# Shaping an antibody interface on a Deefgea DUF3617 protein

A glutamate sits on a loop of the target, a DUF3617 family protein from Deefgea, where arginines from the heavy chain (HC) and light chain (LC) of a designed antibody Fv meet it. All structures and binding effects described here are computed rather than measured, so they may be mistaken.

Target sequence: MLKTYLSLLAIIGSLSWNTSYAALTPQLGLWESTSEIPAEQKAMFQKMPPEAFKQMQQSGMKVNLSAGTISNTFCINQEQLSNWHQMGQKSAQQCDKPQISDSGNVVKMNMVCHQPHPSKMQSIITFNAARDAYQFEHLIQSEQHSMTLRGRAKRLGDCK

Starting Fv: VH: EVQLVESGGGLVQPKGSLKLSCATSGFTFKDSTFHWVRQAPGKDLEWVARILNADFNYATYYAASVKDRITISRDDSQSMLYLEMNSLRSEDTAMYYCVRRFITKSGILQEFWGQGTTLTVSS VL: EIQMTQTTSSLSASLGDRVTISCRASQDINFYLNWYQQQPDGAVKLLIYYTALLQSGVPSRFSGSGSGTDYSLTITNLEQEDIATYFCQQYYSTLRTFGGGTKLEIK

Predicted complex (target, then binder):
Amino acid sequence: MLKTYLSLLAIIGSLSWNTSYAALTPQLGLWESTSEIPAEQKAMFQKMPPEAFKQMQQSGMKVNLSAGTISNTFCINQEQLSNWHQMGQKSAQQCDKPQISDSGNVVKMNMVCHQPHPSKMQSIITFNAARDAYQFEHLIQSEQHSMTLRGRAKRLGDCK
Amino acid sequence: EVQLVESGGGLVQPKGSLKLSCATSGFTFKDSTFHWVRQAPGKDLEWVARILNADFNYATYYAASVKDRITISRDDSQSMLYLEMNSLRSEDTAMYYCVRRFITKSGILQEFWGQGTTLTVSS
Amino acid sequence: EIQMTQTTSSLSASLGDRVTISCRASQDINFYLNWYQQQPDGAVKLLIYYTALLQSGVPSRFSGSGSGTDYSLTITNLEQEDIATYFCQQYYSTLRTFGGGTKLEIK
């Protein structure tokens, strides 16, 4: 459950397979995403073990239960854009190649991972014209848990 | 009303074969995942196998103690879960439960157990 | 594979008591722990998942806690219907394992 929330906040950096296709890509830099917690999932967060909640905050995830939000910062650099298709190969998850489609300013992604636990990720990402902000909806489903995250991300500046 | 009814148990000779069934109703079968759990007389619960739904290509998992002798399967059109057991041994004598597991998109878990069916492997 | 240990095999308590049942994992299971109740007639139901989340219909006198390798189930205001055997189970691994169970009896 905790790792699933963290994984969703970092997805955007892997949107382009090949720059020669003129694919829809974010600007490089330091980003902040903010997700809204659905009301049903907010009740679950409130009943989570206190240690699990502390673990989320120690991993750099900022949870604000009163506002019902989760935020995180992350860096998108050229290596991450160039190597996004290889992320599953470096982990124990053994994922299928993501199915990515672009239309206008919208990117849709579907990914299936098989190990250690089968999981399915579905994402809809909508960029602004400058590609320095986007809105998102992420759905993660697995045998252990399921969740939906909705929110937005904005470029803050250069990575430090 | 959620119902899971196991059947197909009984007395079987060693090295024999048997197929257990679990008839289900009262929920959307195709969206659920399923387990078989057994309990030998006077012993602890032991997980045996599980099968995922179509979203995960019906992936299967088995306890080491039963791997290569047991096959879990499902028929979504008939809402049936099965456990096929081959090369039966005396340690396979147990009550066998089928178990339905479903997690909503909001993360709420629903899990229901059948009443069980008894398999006895004669000595 | 992950071993689950319930060192107390049986407990006796009085109606209205508070009882705590312990469960230890052989490795960190990151809160992926269930608690089950098995009635004397053999019927089994899930009480708690993810260490502390109650399944719908489970009375609030049941609660769970723990982290890492150490987990517990607490029952307050013990009632006659709570006579049962309680099992923990980890679902961190794709290979599920149960604890040995703790039989609860009313004095």
């Amino acid at each position: 459950m905790l790792k699933t929330y963290l994984s969703l906040l970092a997805i955007i950096g892997s949107l382009s397979w090949n720059t020669s296709y003129a694919a829809l890509t974010p600007q490089l830099g330091l980003w902040e995403s903010t997700s809204e917690i659905p009301a049903e999932q907010k009740a679950m967060f409130q009943k989570m073990p206190p240690e699990a909640f502390k673990q989320m905050q120690q991993s750099g995830m900022k949870v604000n239960l009163s506002a019902g939000t989760i935020s995180n910062t992350f860096c998108i650099n050229q290596e991450q854009l160039s190597n996004w298709h290889q992320m599953g190969q470096k982990s124990a998850q053994q994922c299928d190649k993501p199915q990515i489609s672009d239309s206008g300013n919208v990117v849709k992604m579907n990914m299936v991972c098989h190990q250690p636990h089968p999981s399915k990720m579905q994402s809809i990402i909508t960029f602004n014209a400058a590609r320095d902000a986007y809105q998102f909806e992420h759905l993660i489903q697995s045998e252990q848990h399921s969740m939906t995250l909705r929110g937005r991300a904005k470029r803050l500046g250069d990575c430090k | 009303e959620v119902q899971l009814v196991e059947s197909g148990g009984g007395l079987v000779q060693p090295k024999g074969s048997l197929k257990l069934s679990c008839a289900t109703s009262g929920f959307t079968f195709k969206d659920s995942t399923f387990h078989w759990v057994r309990q030998a007389p006077g012993k602890d619960l032991e997980w045996v196998a599980r099968i995922l739904n179509a979203d995960f290509n019906y992936a299967t998992y088995y306890a080491a103690s039963v791997k290569d002798r047991i096959t879990i399967s499902r028929d979504d059109s008939q809402s049936m879960l099965y456990l096929e057991m081959n090369s039966l041994r005396s340690e396979d004598t147990a009550m066998y439960y089928c178990v339905r597991r479903f997690i909503t998109k909001s993360g709420i878990l629903q899990e229901f157990w059948g009443q069980g069916t008894t398999l006895t492997v004669s000595s | 594979e992950i071993q689950m240990t319930q060192t107390t095999s049986s407990l006796s308590a009085s109606l209205g008591d508070r009882v705590t049942i312990s469960c230890r994992a052989s490795q960190d299971i990151n809160f992926y722990l269930n608690w089950y109740q098995q009635q004397p007639d053999g019927a089994v139901k899930l009480l708690i998942y993810y260490t502390a989340l109650l399944q719908s219909g489970v009375p609030s006198r049941f609660s769970g806690s723990g982290s890492g390798t150490d987990y517990s189930l607490t029952i307050t205001n013990l009632e006659q219907e709570d006579i049962a055997t309680y099992f923990c189970q980890q679902y961190y691994s794709t290979l599920r394992t149960f604890g040995g169970g703790t039989k609860l009896e009313i004095k």

Numbering runs sequentially along each chain and follows no antibody scheme. Antibody residues carry the prefix HC or LC, and all others belong to the target.

The glutamate is E143, and its salt bridge partners are HC R50 and LC R96. Beside it, HC I103 rests against Q144 and H145. HC F56 covers P118, S119 and K120, while LC L53 lies against M44 and K47 in a helix. Each mutant is made from, and compared with, the best design so far, called the parent sequence.

## The E143 loop and CDR-H3

Against the starting sequence, HC I103T/L109N is predicted to win on binding. Threonine keeps isoleucine's branched shape and its packing against Q144 and H145, but also reaches S146 and hydrogen bonds to the E143 backbone. HC N109 only grazes Q144, where the leucine had no steady contact. HC T33 and HC H35 now engage E143, although HC R101 loses its bond to that residue's backbone. A small polar side chain plausibly suits the loop's exposed peptide groups, but neither swap is tested alone. Both enter the parent sequence.

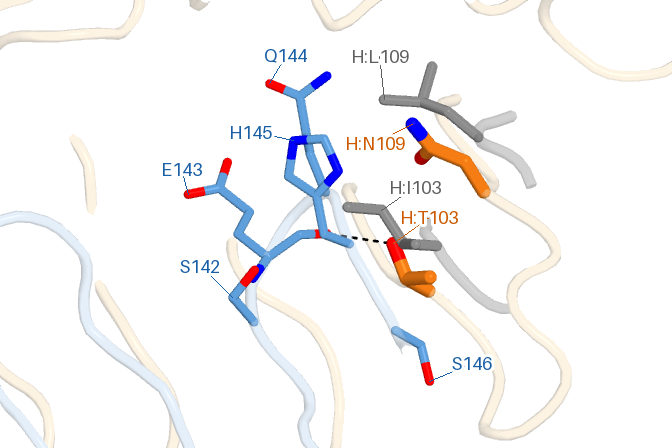
HC I103T/L109N beside target residues S142 to S146, with old side chains in gray, new ones in orange and the target in blue. Throughout, dashed lines are the polar contacts of just the one model drawn; some don't hold up in repeat predictions, and the text doesn't count them.

With HC T33K/F102Y/T103Q and LC N30T, predicted engagement with the target fades sharply. The longer HC Q103 bonds to the backbone from Q144 to S146 instead of at E143, and HC Y102 makes no steady contact. HC K33 packs against E143 without forming a salt bridge, and LC T30 trades a hydrogen bond to Q55 for contact with K3. The bond from HC H35 to E143 and the salt bridge from HC D55 to K120 also vanish, so the new bonds may come at the expense of a better arrangement. The parent sequence stays.

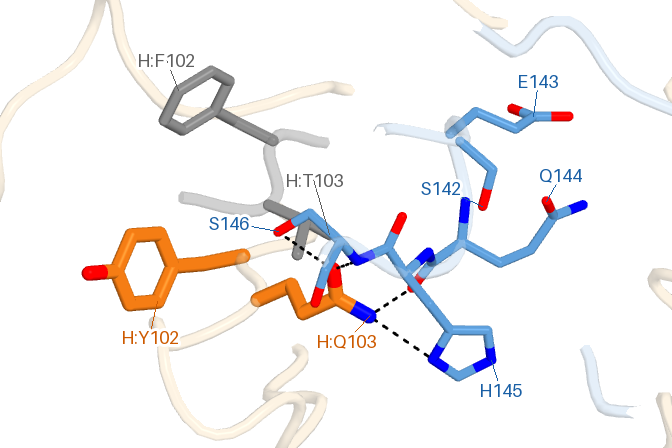
HC T103Q/F102Y beside the target stretch from S142 to S146.

## CDR-H2 and the light chain loops

HC F56S with LC Y32W/Y50N/Y91Q is expected to make the Fv a far looser binder, and is not kept. The mutant cannot be placed reliably, so only the old contacts are available. HC F56 covers V112, P118 and S119; LC Y32 meets H117; LC Y50 lies against M48, P49 and H145; and LC Y91 packs against Q144 and bonds to H145. Changing all these rings at once probably removes too much fitted surface.

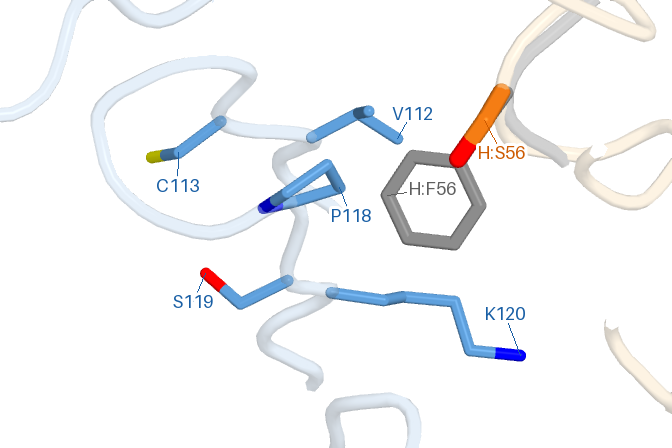
HC F56S laid onto the parent's pose, near V112, P118, S119 and K120.

Between LC L53K/T94N and the parent sequence, a large predicted advantage goes to the parent. LC L53, in CDR-L2, nestles among M44, K47 and M48, while LC T94, in CDR-L3, just brushes Q115 and P116. No dependable structure emerges for the mutant. A lysine would bring positive charge to a greasy patch that already holds K47, which is a reasonable explanation, though the swaps are not separated.

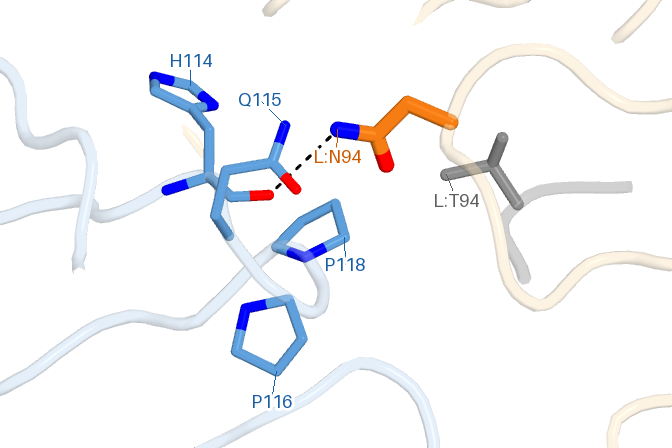
LC T94N near H114, Q115, P116 and P118.

Against the parent sequence, HC T33S/F56W is predicted to lose heavily. HC S33, in CDR-H1, gains a hydrogen bond to E143, and the tryptophan leaves V112 while spreading to K120, Q141, S142 and E143. The Fv shifts, breaking the HC H35 bond to E143 and the HC D55 salt bridge. A broader footprint at one position need not help if its neighbours are displaced.

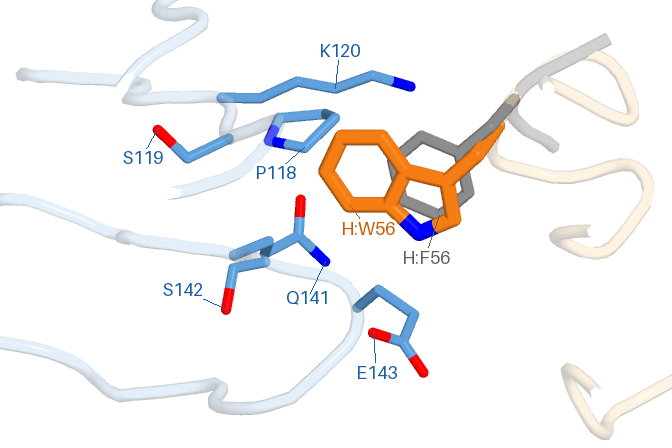
HC F56W with the old binder laid onto the new pose, near P118 to K120 and Q141 to E143.

The HC F56Y/K105Q mutant's modelled engagement fades, so it is set aside. Tyrosine preserves the ring's packing and adds a bond to the K120 backbone. In CDR-H3, HC Q105 retains the lysine's contacts with L139 and S146 and adds a bond from its backbone to T148. HC R101 loses its hydrogen bond to Q144, but otherwise the contacts do not explain the decline.

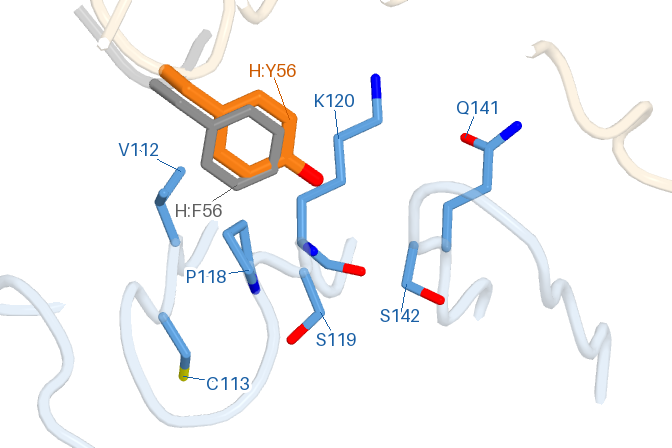
HC F56Y among V112, P118, S119 and K120.

LC Y91R/Y92S is predicted to give a much looser binder than the parent sequence, which is retained. Of these CDR-L3 tyrosines, LC Y91 holds Q144 and H145, while LC Y92 only skims H117. The mutant has no trustworthy placement. A flexible, charged arginine may be a poor substitute for a ring that both packs and hydrogen bonds, although the serine could contribute too.

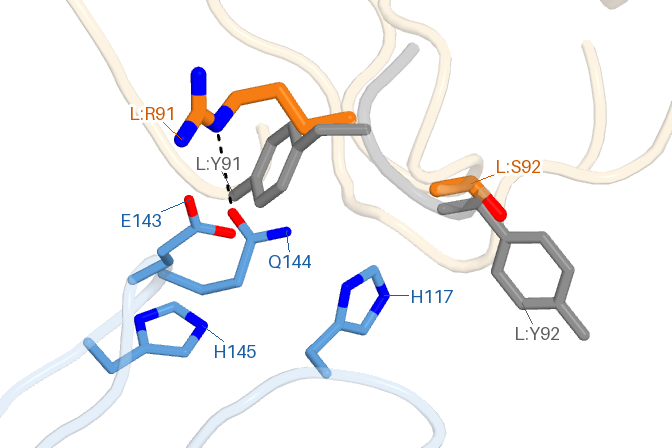
LC Y91R/Y92S near H117, E143, Q144 and H145.

For HC F56S/N109Y versus the parent sequence, the computed advantage lies firmly with the parent. Serine is too small to replace the ring over V112, P118 and S119, and tyrosine adds bulk where asparagine lightly meets Q144. Either could matter, and the mutant's position is too uncertain to tell.

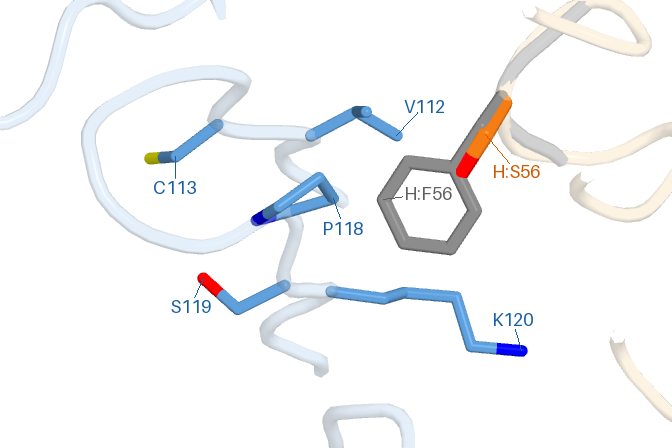
HC F56S from this mutant, laid onto the parent's pose beside V112, C113 and P118 to K120.

## The centre of the site and its flanks

Against the parent sequence, HC R101Q/T103L/N109L with LC L53N is expected to lose by a wide margin. HC Q101 still hydrogen bonds to E143 but lacks the arginine's salt bridge, and HC L103 gives up the threonine's bond to the backbone. HC L109 packs against Q144, while LC N53 leaves the methionine patch for the E40 backbone. The Fv moves, and HC T33 and HC H35 lose their holds on E143. The cost may be shared between centre and flank.

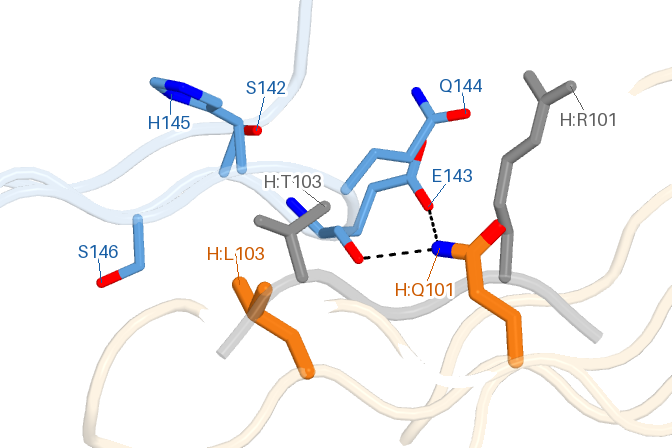
HC T103L/R101Q beside S142 to S146.

Predicted engagement fades steeply for HC F56I/G107T, which is dropped. No credible complex is obtained. Isoleucine is hydrophobic but lacks the flat face that phenylalanine offers P118. HC G107, in glancing contact with Q41 and S146, may also allow a CDR-H3 shape that threonine resists.

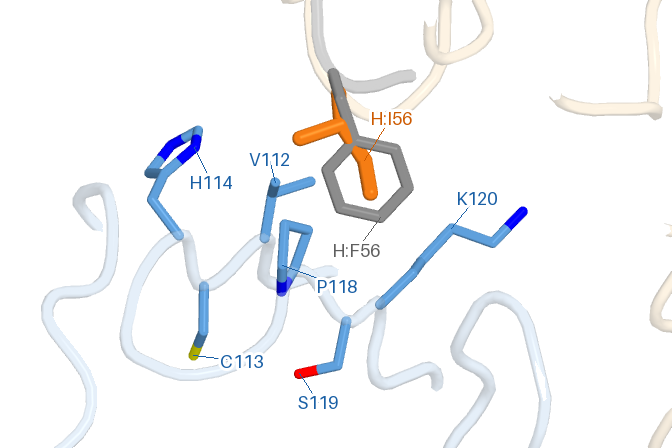
HC F56I laid onto the parent's pose, near V112 to H114 and P118 to K120.

HC D55L with LC Y92N is computed to make a far looser binder, leaving the parent sequence in place. The CDR-H2 leucine packs against K120 and Q141 and bonds to K120 through its backbone, but cannot pair with the lysine's charge. LC N92 remains as marginal near H117 as the tyrosine was. The lost salt bridge is the likelier cause, perhaps compounded by HC F56 slipping off V112.

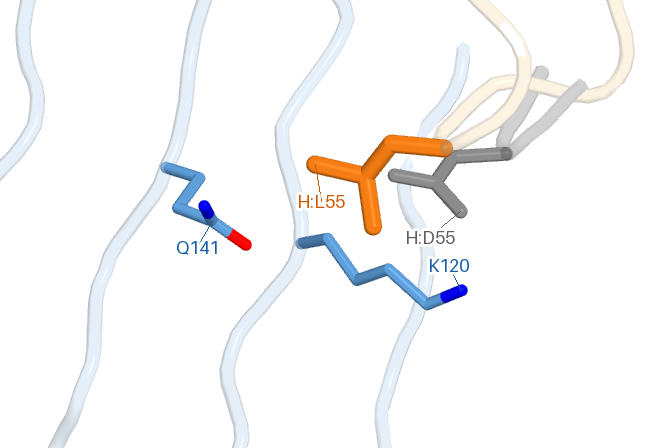
HC D55L beside K120 and Q141.

HC S106T with LC T51S versus the parent sequence is a predicted tie. With an added methyl group, HC T106 packs against E40, and its backbone bonds to Q41, which the serine only brushed. With one removed, LC S51 nearly lets go of P49. These small changes may cancel or may each matter little, and neither is carried forward.

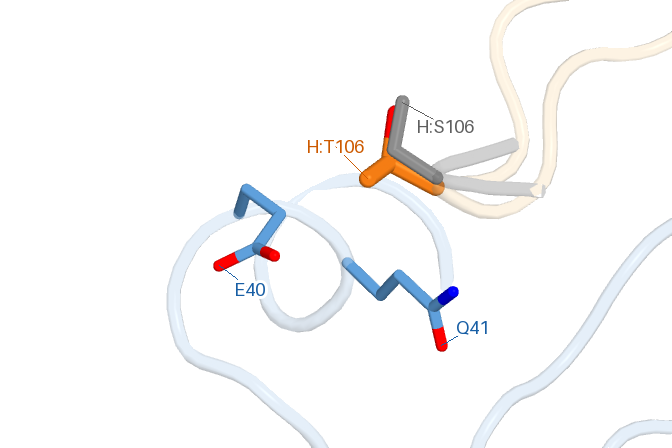
HC S106T beside E40 and Q41.

Against the parent sequence, HC T103L/N109L is predicted to lose on binding. HC L103 packs against H145 and S146 but cannot make the threonine's bond to the E143 backbone, and HC L109 has no lasting contact. This nearly reverses the first mutant and supports a preference for the polar pair. The loss is milder than when HC R101Q and LC L53N accompany the same swaps, suggesting that at least one of those does further harm.

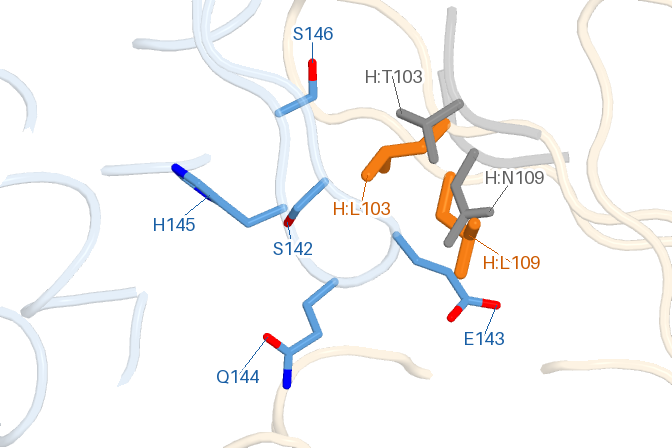
HC T103L/N109L beside S142 to S146.

## The methionine patch and the neighbouring loops

The LC Y50I/T51S mutant's computed engagement fades markedly, and it is discarded. LC Y50 spans M48, P49 and H145, linking separate parts of the target, whereas isoleucine reaches only M44. LC S51 loses P49, and LC Y49 comes off H145. Since LC T51S also appears in the tied mutant, suspicion falls mainly on the loss of the tyrosine.

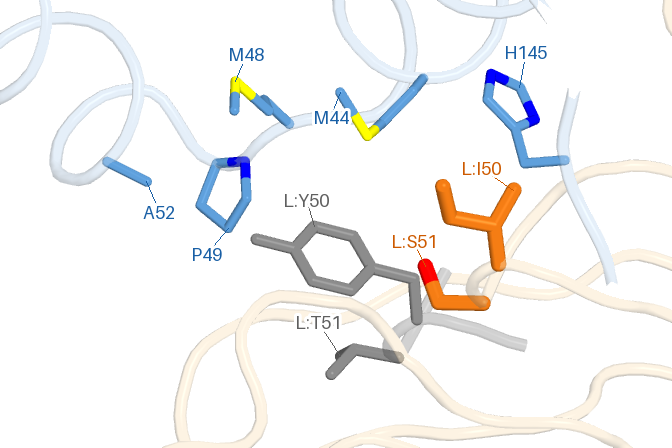
LC Y50I/T51S near M44, M48, P49, A52 and H145.

HC L52P/R101V with LC F31W/T94N is predicted to make a tighter binder, and becomes the parent sequence. The Fv settles into a different pose. In CDR-L1, LC F31 lay against P49, E51 and A52, but the tryptophan covers Q41, M44, F45 and M48, a mostly hydrophobic surface suited to a large ring. LC N94 turns a faint contact into hydrogen bonds with Q115 and the backbones of H114 and P116. HC P52 leaves P118 and just reaches E143, while HC V101 keeps the packing against E143 and Q144 without the arginine's polar bonds.

The light chain gains may outweigh these losses, but no swap is isolated. LC T94N fared badly alongside LC L53K, so either that lysine was responsible or the asparagine needs this new setting.

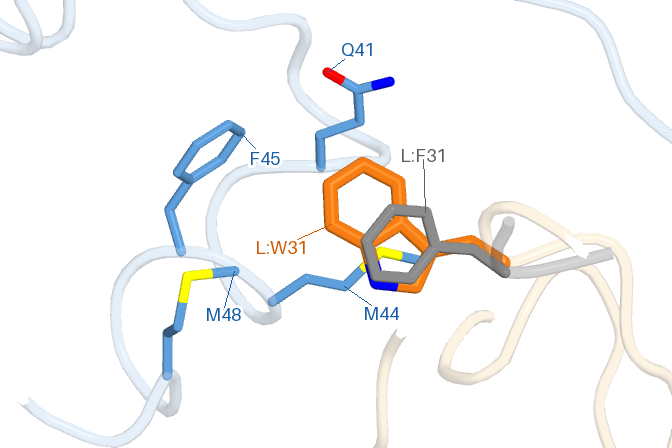
LC F31W with the old binder laid onto the new pose, against Q41, M44, F45 and M48.

Between HC R50F/N109R and this new parent sequence, the predicted advantage goes strongly to the parent. In CDR-H2, phenylalanine keeps the arginine's contact with P118 but forfeits its salt bridge with E143. HC N109 bonds to the Q144 backbone in the parent, whereas HC R109 merely skirts E143 and Q144. The pose shifts, and a positive charge added elsewhere apparently cannot replace a well-placed one.

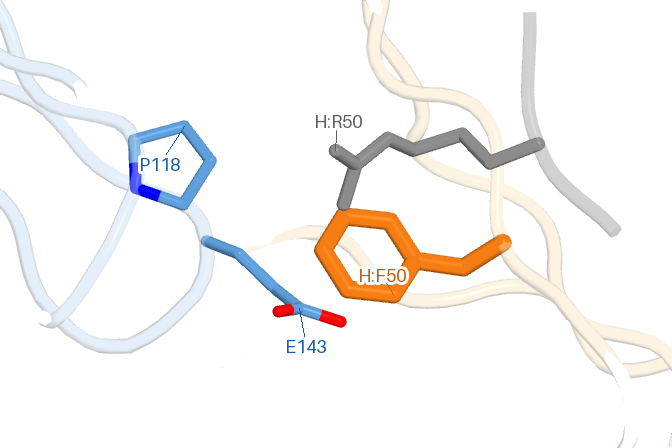
HC R50F beside P118 and E143.

## The whole interface

The best design overall carries HC L52P/R101V/I103T/L109N and LC F31W/T94N. It is predicted to bind far better than the starting Fv, with moderate confidence in the modelled interface.

Final Fv: VH: EVQLVESGGGLVQPKGSLKLSCATSGFTFKDSTFHWVRQAPGKDLEWVARIPNADFNYATYYAASVKDRITISRDDSQSMLYLEMNSLRSEDTAMYYCVRVFTTKSGINQEFWGQGTTLTVSS VL: EIQMTQTTSSLSASLGDRVTISCRASQDINWYLNWYQQQPDGAVKLLIYYTALLQSGVPSRFSGSGSGTDYSLTITNLEQEDIATYFCQQYYSNLRTFGGGTKLEIK

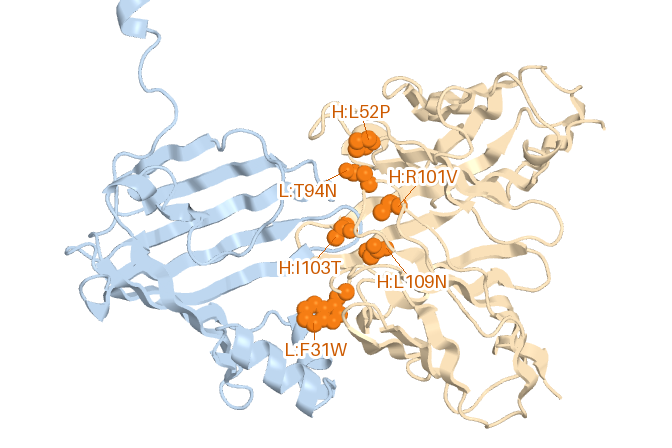
The final complex, with the target in pale blue, the Fv in pale orange and side chains that differ from the start as orange spheres.

The predictions favor a polar grip on the loop from E143 to H145. HC R50 and LC R96 pair with the glutamate, while the compact HC T103 and HC N109 bond to the loop's backbone. HC position 101 need not be charged, since valine serves in the final combination. On one flank, the models prefer an acid at HC 55 for K120, phenylalanine at HC 56 over P118 and, in the final pose, asparagine at LC 94 for H114 to P116. On the other, they favor aromatic rings, with LC W31 on the methionine patch and LC Y50 and LC Y91 around H145.

The predictions argue against removing the charges at HC 50 and HC 55, putting leucine or glutamine at HC 103, or making LC L53 polar or charged. Every mutant that replaces HC F56, LC Y50 or LC Y91 also fares worse. Because all the swaps come in groups, these preferences are best supported as combinations that keep the central loop held and both flanks covered.